# A helical minibinder against a bacterial DUF3168 domain-containing protein

The starting design, a 64-residue minibinder, lays its first helix across the strands of a bacterial DUF3168 domain-containing protein. All structures and binding outcomes described here are computational estimates, and none has been measured.

Target sequence: MVNSIKQAIADKLVELYPLSTVYDENVPQNFKMPSFLISLINQDYEKRINQKYKSCVSFNIDYFSGQSTAKINLDCLNVQLDLFRAFDLIGSYRVLNKQAKITDKVLHFTFDINYSEMIPETGIVMKSQTTNTKL

Starting design: NLTPKEQKQEARTEYSTALFRLFDAALEDGELAPDDALQRIRRRFFARFRAIDAAMEEERRRRQ

Structure prediction before any mutation:
């Protein structure tokens, strides 16, 4: 699940910024700009009593401007606004708690994705009956 | 004062700004970033991140 969400983030960035390079945490020596770096900050997994699972995953996107030093902060501000407007959904999941900070000419954009899985409870025990029949 | 999530965010911010400074300087000089400098930045970040994760896991065990 987390890997597919990470891929969906990368795909959305490529759609918005086709000339930018998208990296994961394996940053090479020939790192290019403009670029984005996607990383997982945190994952909380809550095992509940009633067969429901809740997960909260937090992602960070760093943007590295390819502009001249004098223009980096304006470029980062423009990208910040684009990301706030574009990141409402990642695949089928709602994006929550969007925050941005520009620190030392790097844009840091963070957000959370909450999802839960529910295993439907049925009145039929067909899986158990099938297993017993096969014995 | 800082939560484990806030500590991770701070560590990530420091890592990203260190990467920018390294690569911006290298690109300005038309050179490849020195590998030992890159590895020092990465080592510092991953060690800190691992320490935060270890503290979070230990706290979880105490609550159970």
């Amino acid at each position: 699940m987390v890997n597919s969400i990470k891929q969906a983030i990368a795909d959305k960035l490529v759609e918005l910024y086709p000339l930018s390079t998208v990296y994961d945490e394996n940053v090479p020596q020939n790192f290019k700009m403009p670029s984005f770096l996607i990383s997982l900050i945190n994952q909380d997994y809550e095992k509940r009593i009633n067969q429901k699972y809740k997960s909260c995953v937090s992602f960070n996107i760093d943007y590295f401007s390819g502009q001249s030093t004098a223009k980096i902060n304006l470029d980062c501000l423009n990208v910040q606004l684009d990301l706030f407007r574009a990141f409402d959904l990642i695949g089928s999941y709602r994006v929550l708690n969007k925050q941005a900070k520009i620190t030392d000419k790097v844009l840091h954009f963070t957000f959370d994705i909450n999802y839960s899985e529910m295993i439907p409870e049925t009145g039929i025990v067909m899986k158990s009956q099938t297993t017993n029949t096969k014995l | 004062n800082l939560t484990p999530k806030e500590q991770k965010q701070e560590a990530r911010t420091e890592y990203s700004t260190a990467l920018f400074r390294l690569f911006d300087a290298a690109l300005e000089d038309g050179e490849l970033a020195p590998d030992d400098a890159l590895q020092r930045i990465r080592r510092r970040f991953f060690a800190r991140f691992r320490a935060i994760d270890a503290a979070m896991e230990e706290e979880r065990r105490r609550r159970q």

Along that helix, binder Lys5 and Arg21 form salt bridges with target Asp112 and Asp104, respectively. Between them, binder Ser16 hydrogen-bonds to target Asp62, and binder Phe20 sits among target Met33, Phe64, Ile72, Lys105 and Val106. The binder's connecting loop and the beginning of its second helix meet a target loop around Gln29.

Each trial makes a change in the binder and is compared with the reference, the best design up to that point.

## 1. p.Ala33Asp

The change p.Ala33Asp is predicted to weaken binding. In the binder's loop, Ala33 hydrogen-bonds through its backbone to target Gln29. Aspartate may disturb that arrangement, but the variant cannot be placed reliably, so the cause is uncertain.

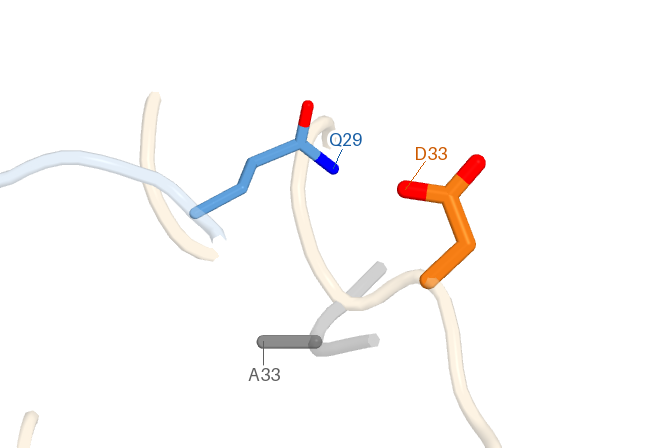
The change p.Ala33Asp overlaid on the reference pose near target Gln29, with the old side chain gray, the new one orange and the target residue blue. The close-ups each come from a single predicted structure, whose polar contacts are dashed; only those that persist from model to model count as bonds in the text.

## 2. p.Asp35Thr

With p.Asp35Thr, predicted affinity falls sharply. Binder Asp35 rests against target Gln29, whereas the variant has no dependable binding geometry. Aspartate often stabilizes the beginning of a helix, and β-branched threonine may serve the second helix less well.

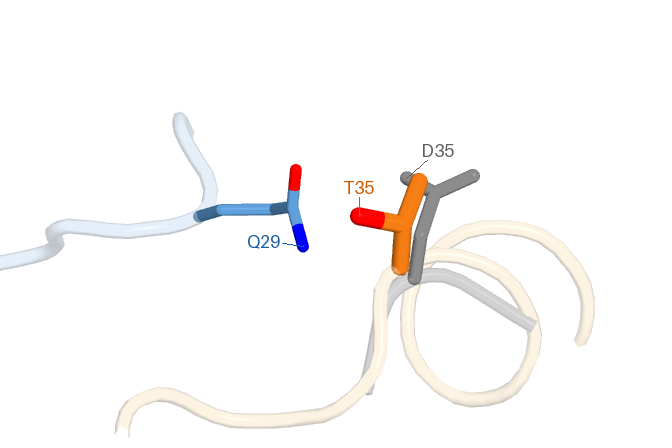
The change p.Asp35Thr overlaid on the reference pose beside target Gln29.

## 3. p.Gln9Ile

The p.Gln9Ile variant is expected to be a much stronger binder. In the first helix, Gln9 lies against target Ile41. Isoleucine keeps that contact and adds target Thr110, while binder Thr13 reaches target Lys101. A branched hydrocarbon probably suits the nonpolar surfaces on these strands better than an amide does. This variant becomes the reference.

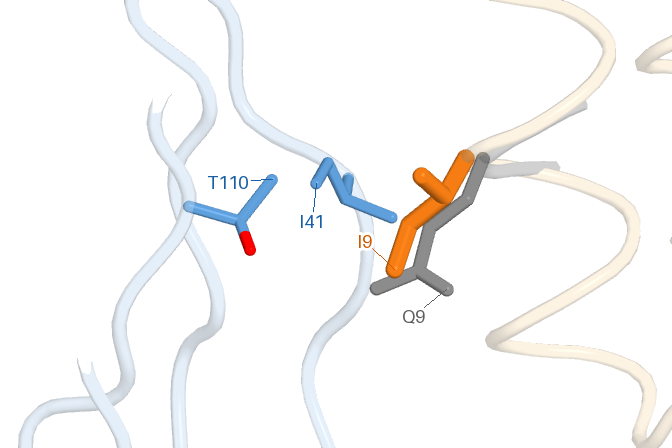
The change p.Gln9Ile with target Ile41 and Thr110.

## 4. p.Ser16Trp

Predicted binding is greatly reduced by p.Ser16Trp. Binder Ser16 fits against target Asp62 and Phe64, hydrogen-bonding to the former. Tryptophan yields no credible placement, probably because its indole is too large for the space between helix and strands.

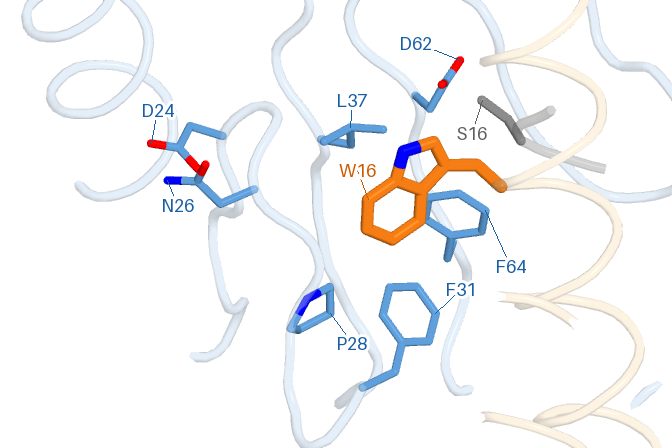
The change p.Ser16Trp amid target residues including Phe31, Leu37, Asp62 and Phe64.

## 5. p.Leu38Gln

The change p.Leu38Gln is predicted to be severely damaging. From the second helix, Leu38 presses against target Gln29, while glutamine only grazes target Val27, Pro28 and Gln29. Binder Asp35 also leaves target Gln29, binder Ile9 leaves target Ile41, and binder Lys5 loses its hydrogen bond to target Ser58. Such scattered losses suggest that the nonpolar leucine helps seat the whole binder.

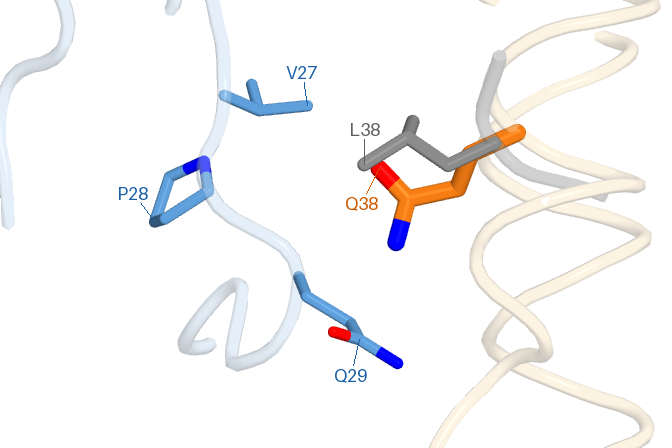
The change p.Leu38Gln with target Val27, Pro28 and Gln29.

## 6. p.Phe20Lys

Predicted affinity falls with p.Phe20Lys. Lysine retains the ring's contacts with target Phe64, Lys105 and Val106, but misses Met33. Nearby packing shifts: binder Arg12 replaces Ile9 against target Ile41, binder Thr17 gains target Thr103, and binder Thr13 loses target Lys101. A slender, charged chain probably fills this largely hydrophobic patch less well.

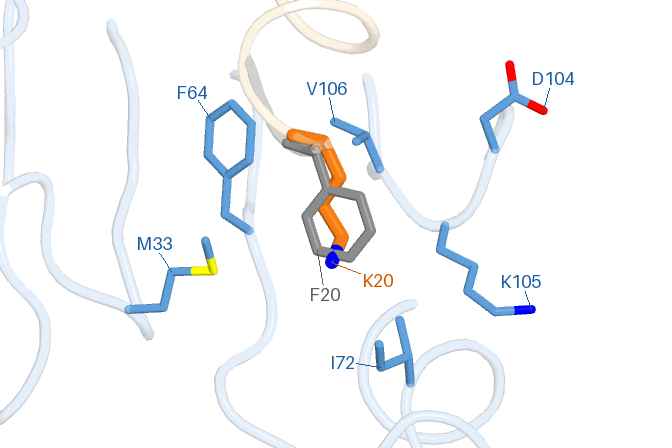
The change p.Phe20Lys among target residues including Met33, Phe64, Lys105 and Val106.

## 7. p.Ser16Tyr

A much weaker binder is expected from p.Ser16Tyr. No trustworthy complex emerges. Although tyrosine has a hydroxyl, its ring probably carries that group too far out to reproduce serine's bond to target Asp62, and may crowd target Phe64.

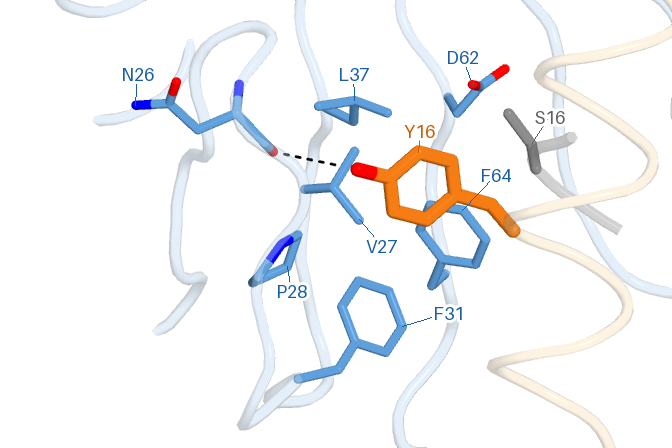
The change p.Ser16Tyr near target residues including Pro28, Leu37, Asp62 and Phe64.

## 8. p.Leu32Thr

The change p.Leu32Thr is predicted to be tolerated, with no clear gain. This binder loop position trades contact with target Asn30 for contact with target Gln29. Both partners are polar, which may explain why a large hydrophobic side chain is dispensable. The reference keeps leucine.

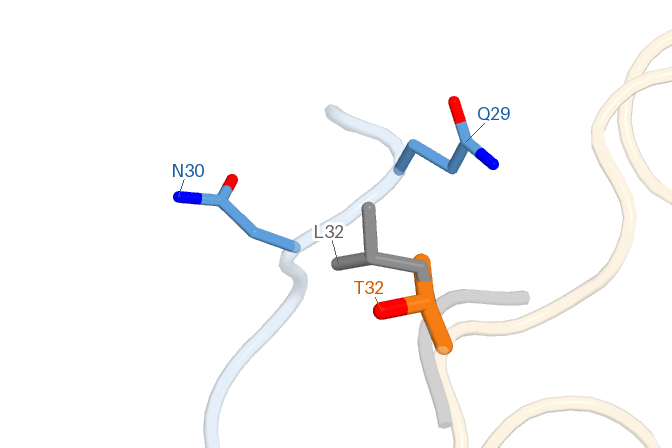
The change p.Leu32Thr with target Gln29 and Asn30.

## 9. p.Phe49Ile

Predicted binding is improved by p.Phe49Ile. Phe49, in the binder's second helix, touches target Ile41, but isoleucine makes no lasting contact with the target, and binder Thr13 loses target Lys101. The contacts do not explain the gain. The change is carried forward alongside p.Gln9Ile.

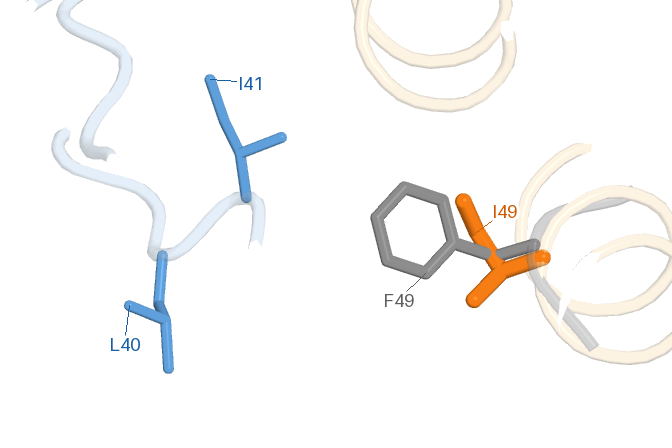
The change p.Phe49Ile with target Leu40 and Ile41.

## 10. p.Leu19Val

With p.Leu19Val, predicted binding is essentially unchanged. In the first helix, leucine meets target Val27, and valine also meets target Phe31 and Phe64. Binder Tyr15 settles onto target Val27, and binder Arg42 hydrogen-bonds to that valine's backbone. However, binder Leu32 parts from target Gln29 and Asn30, perhaps offsetting these gains. The change is not kept.

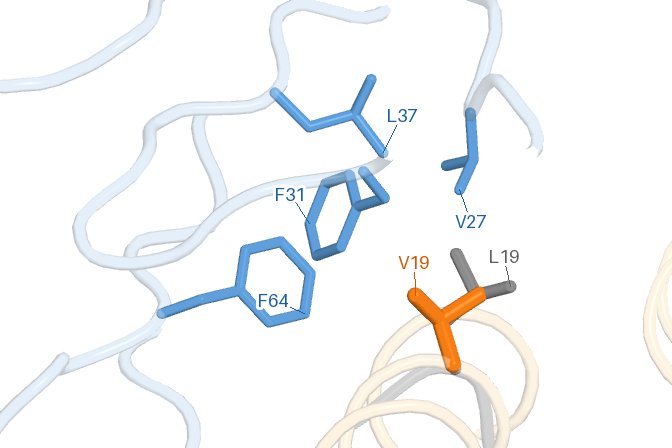
The change p.Leu19Val with target Val27, Phe31, Leu37 and Phe64.

## 11. p.Ala33Ser

The change p.Ala33Ser is predicted to weaken binding greatly. The backbone hydrogen bond to target Gln29 disappears, and serine finds no stable partner on the target. Binder Leu32 loses target Gln29 and Asn30, and binder Leu27 loses target Met33. Together with the aspartate trial, this suggests that a polar side chain here unsettles the binder's loop.

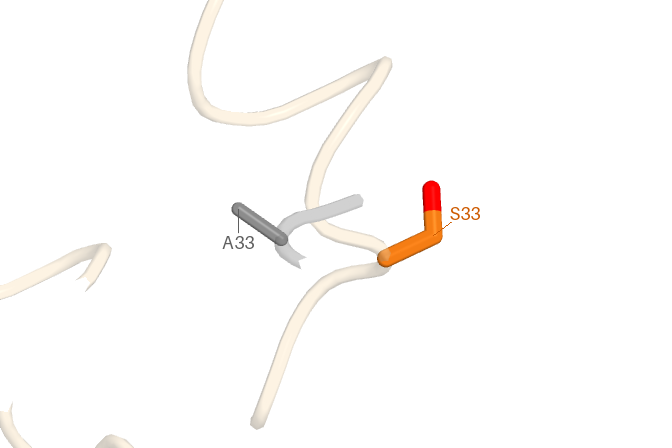
The change p.Ala33Ser, with the reference binder overlaid on the new pose and no target residue near enough to draw.

## 12. p.Tyr15Ala

Predicted affinity falls steeply with p.Tyr15Ala. Binder Tyr15 only brushes target Val27, yet the alanine variant lacks a reliable bound position. So slight a contact does not explain the loss. The ring may instead support the binder's own fold.

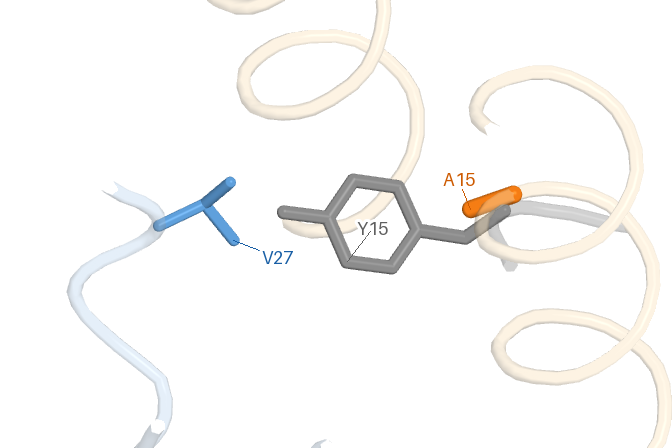
The change p.Tyr15Ala beside target Val27.

## 13. p.Phe23His

The p.Phe23His variant is expected to be a weaker binder. From the first helix, Phe23 covers target Val27, Gln29 and Phe31, whereas histidine meets target Phe31 and Met33. Binder Arg42 gains a hydrogen bond to the backbone of target Val27, but binder Phe20, Leu27 and Asp35 lose target Ile72, Met33 and Gln29, respectively. The smaller, more polar ring seems a poorer match for this target loop.

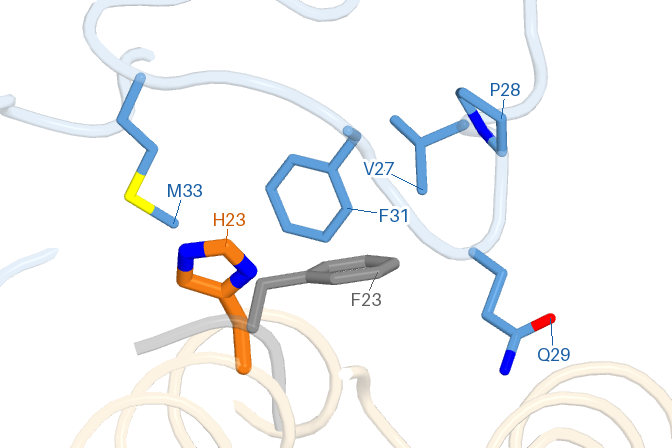
The change p.Phe23His with target Val27, Pro28, Gln29, Phe31 and Met33.

## 14. p.Ser16Met

The change p.Ser16Met is predicted to be highly damaging. Methionine cannot donate serine's hydrogen bond to target Asp62, and the variant has no convincing docked arrangement. Since a flexible chain fares as poorly as the aromatic rings, the site probably favors small size, a well-placed hydroxyl, or both.

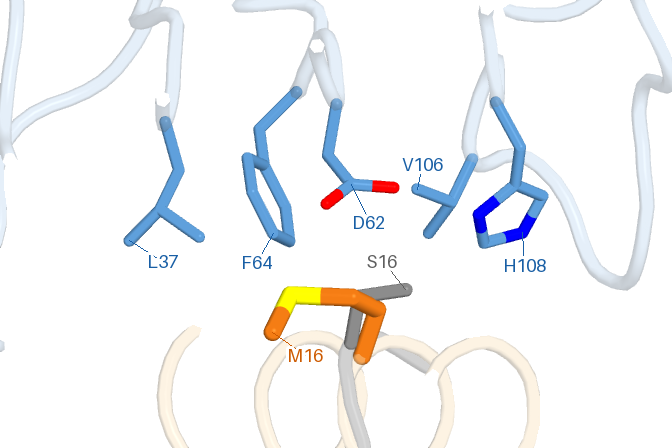
The change p.Ser16Met with target Leu37, Asp62, Phe64, Val106 and His108.

## 15. p.Phe20Tyr

Predicted binding stays about level with p.Phe20Tyr. Tyrosine keeps target Met33, Phe64, Lys105 and Val106 but loses Ile72, while binder Ala33 gains a backbone-to-backbone hydrogen bond with target Gln29. Set beside the lysine trial, this suggests that the aromatic ring matters and that an added hydroxyl can be accommodated. The reference retains phenylalanine.

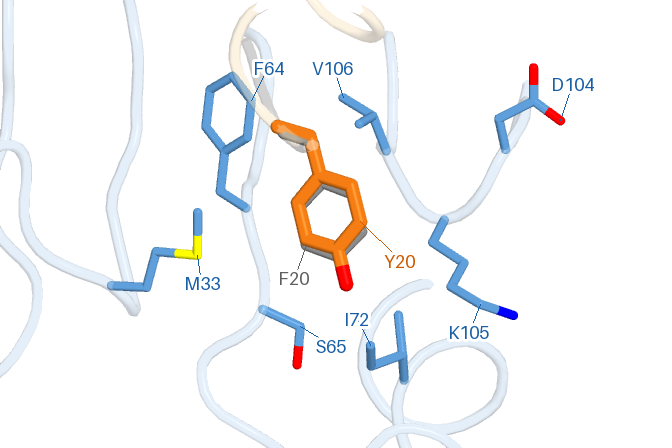
The change p.Phe20Tyr among target residues including Met33, Phe64, Ile72 and Val106.

## 16. p.Arg12Gln

The change p.Arg12Gln is predicted to be advantageous. Binder Arg12 hydrogen-bonds to target Ser39 and lies against it and target Asn60. Glutamine keeps that bond, adds one to target Asp62, and rests on target Ile41 and Asn60. Binder Thr13 regains target Lys101, though binder Ile9 and Leu27 lose target Ile41 and Met33, respectively. The shorter amide, both a donor and an acceptor, probably fits these polar strand residues better. This variant becomes the reference.

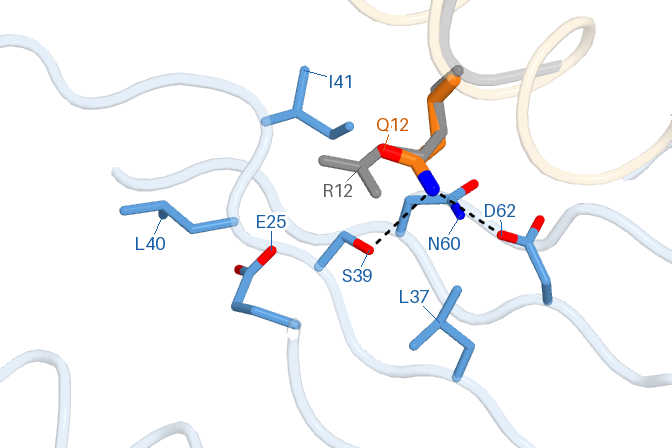
The change p.Arg12Gln among target residues including Ser39, Ile41, Asn60 and Asp62.

## The resulting design and the target's preferences

The best design of the series carries p.Gln9Ile/p.Arg12Gln/p.Phe49Ile and is expected to be a much stronger binder than the start, with a confidently modelled interface.

Final design: NLTPKEQKIEAQTEYSTALFRLFDAALEDGELAPDDALQRIRRRFFARIRAIDAAMEEERRRRQ

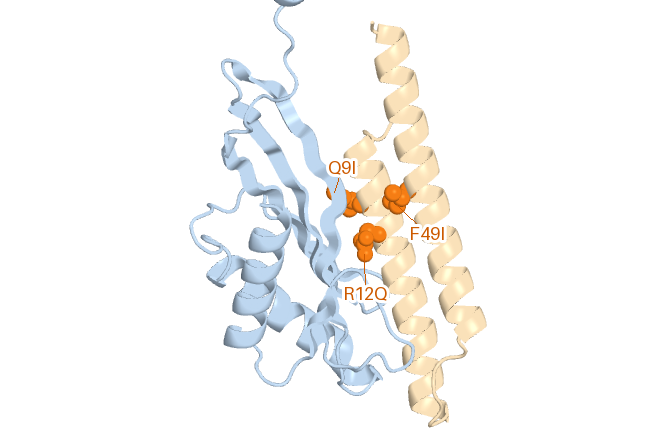
The whole final complex, with the target pale blue, the binder pale orange and the side chains that differ from the start as orange spheres.

The predictions favor a first helix that matches the alternating chemistry of the target's surface. Binder position 9 does well with a branched hydrophobic residue against target Thr110, position 12 with an amide linking target Ser39 and Asp62, and position 16 with a small serine beside target Asp62 and Phe64. Further along, position 20 favors phenylalanine or tyrosine in the patch around target Phe64, and position 23 a nonpolar ring over target Val27 and Phe31. The salt bridges from binder Lys5 and Arg21 persist, although no trial tests them.

Around target Gln29, the predictions favor keeping binder Ala33, Asp35 and Leu38. They also prefer tyrosine to alanine at binder position 15 and isoleucine to phenylalanine at 49, despite little direct contact, and they allow valine at 19 or threonine at 32. The changes to avoid, by prediction, are bulk at 16, lysine at 20, threonine at 35, and more polar side chains at 23, 33 and 38.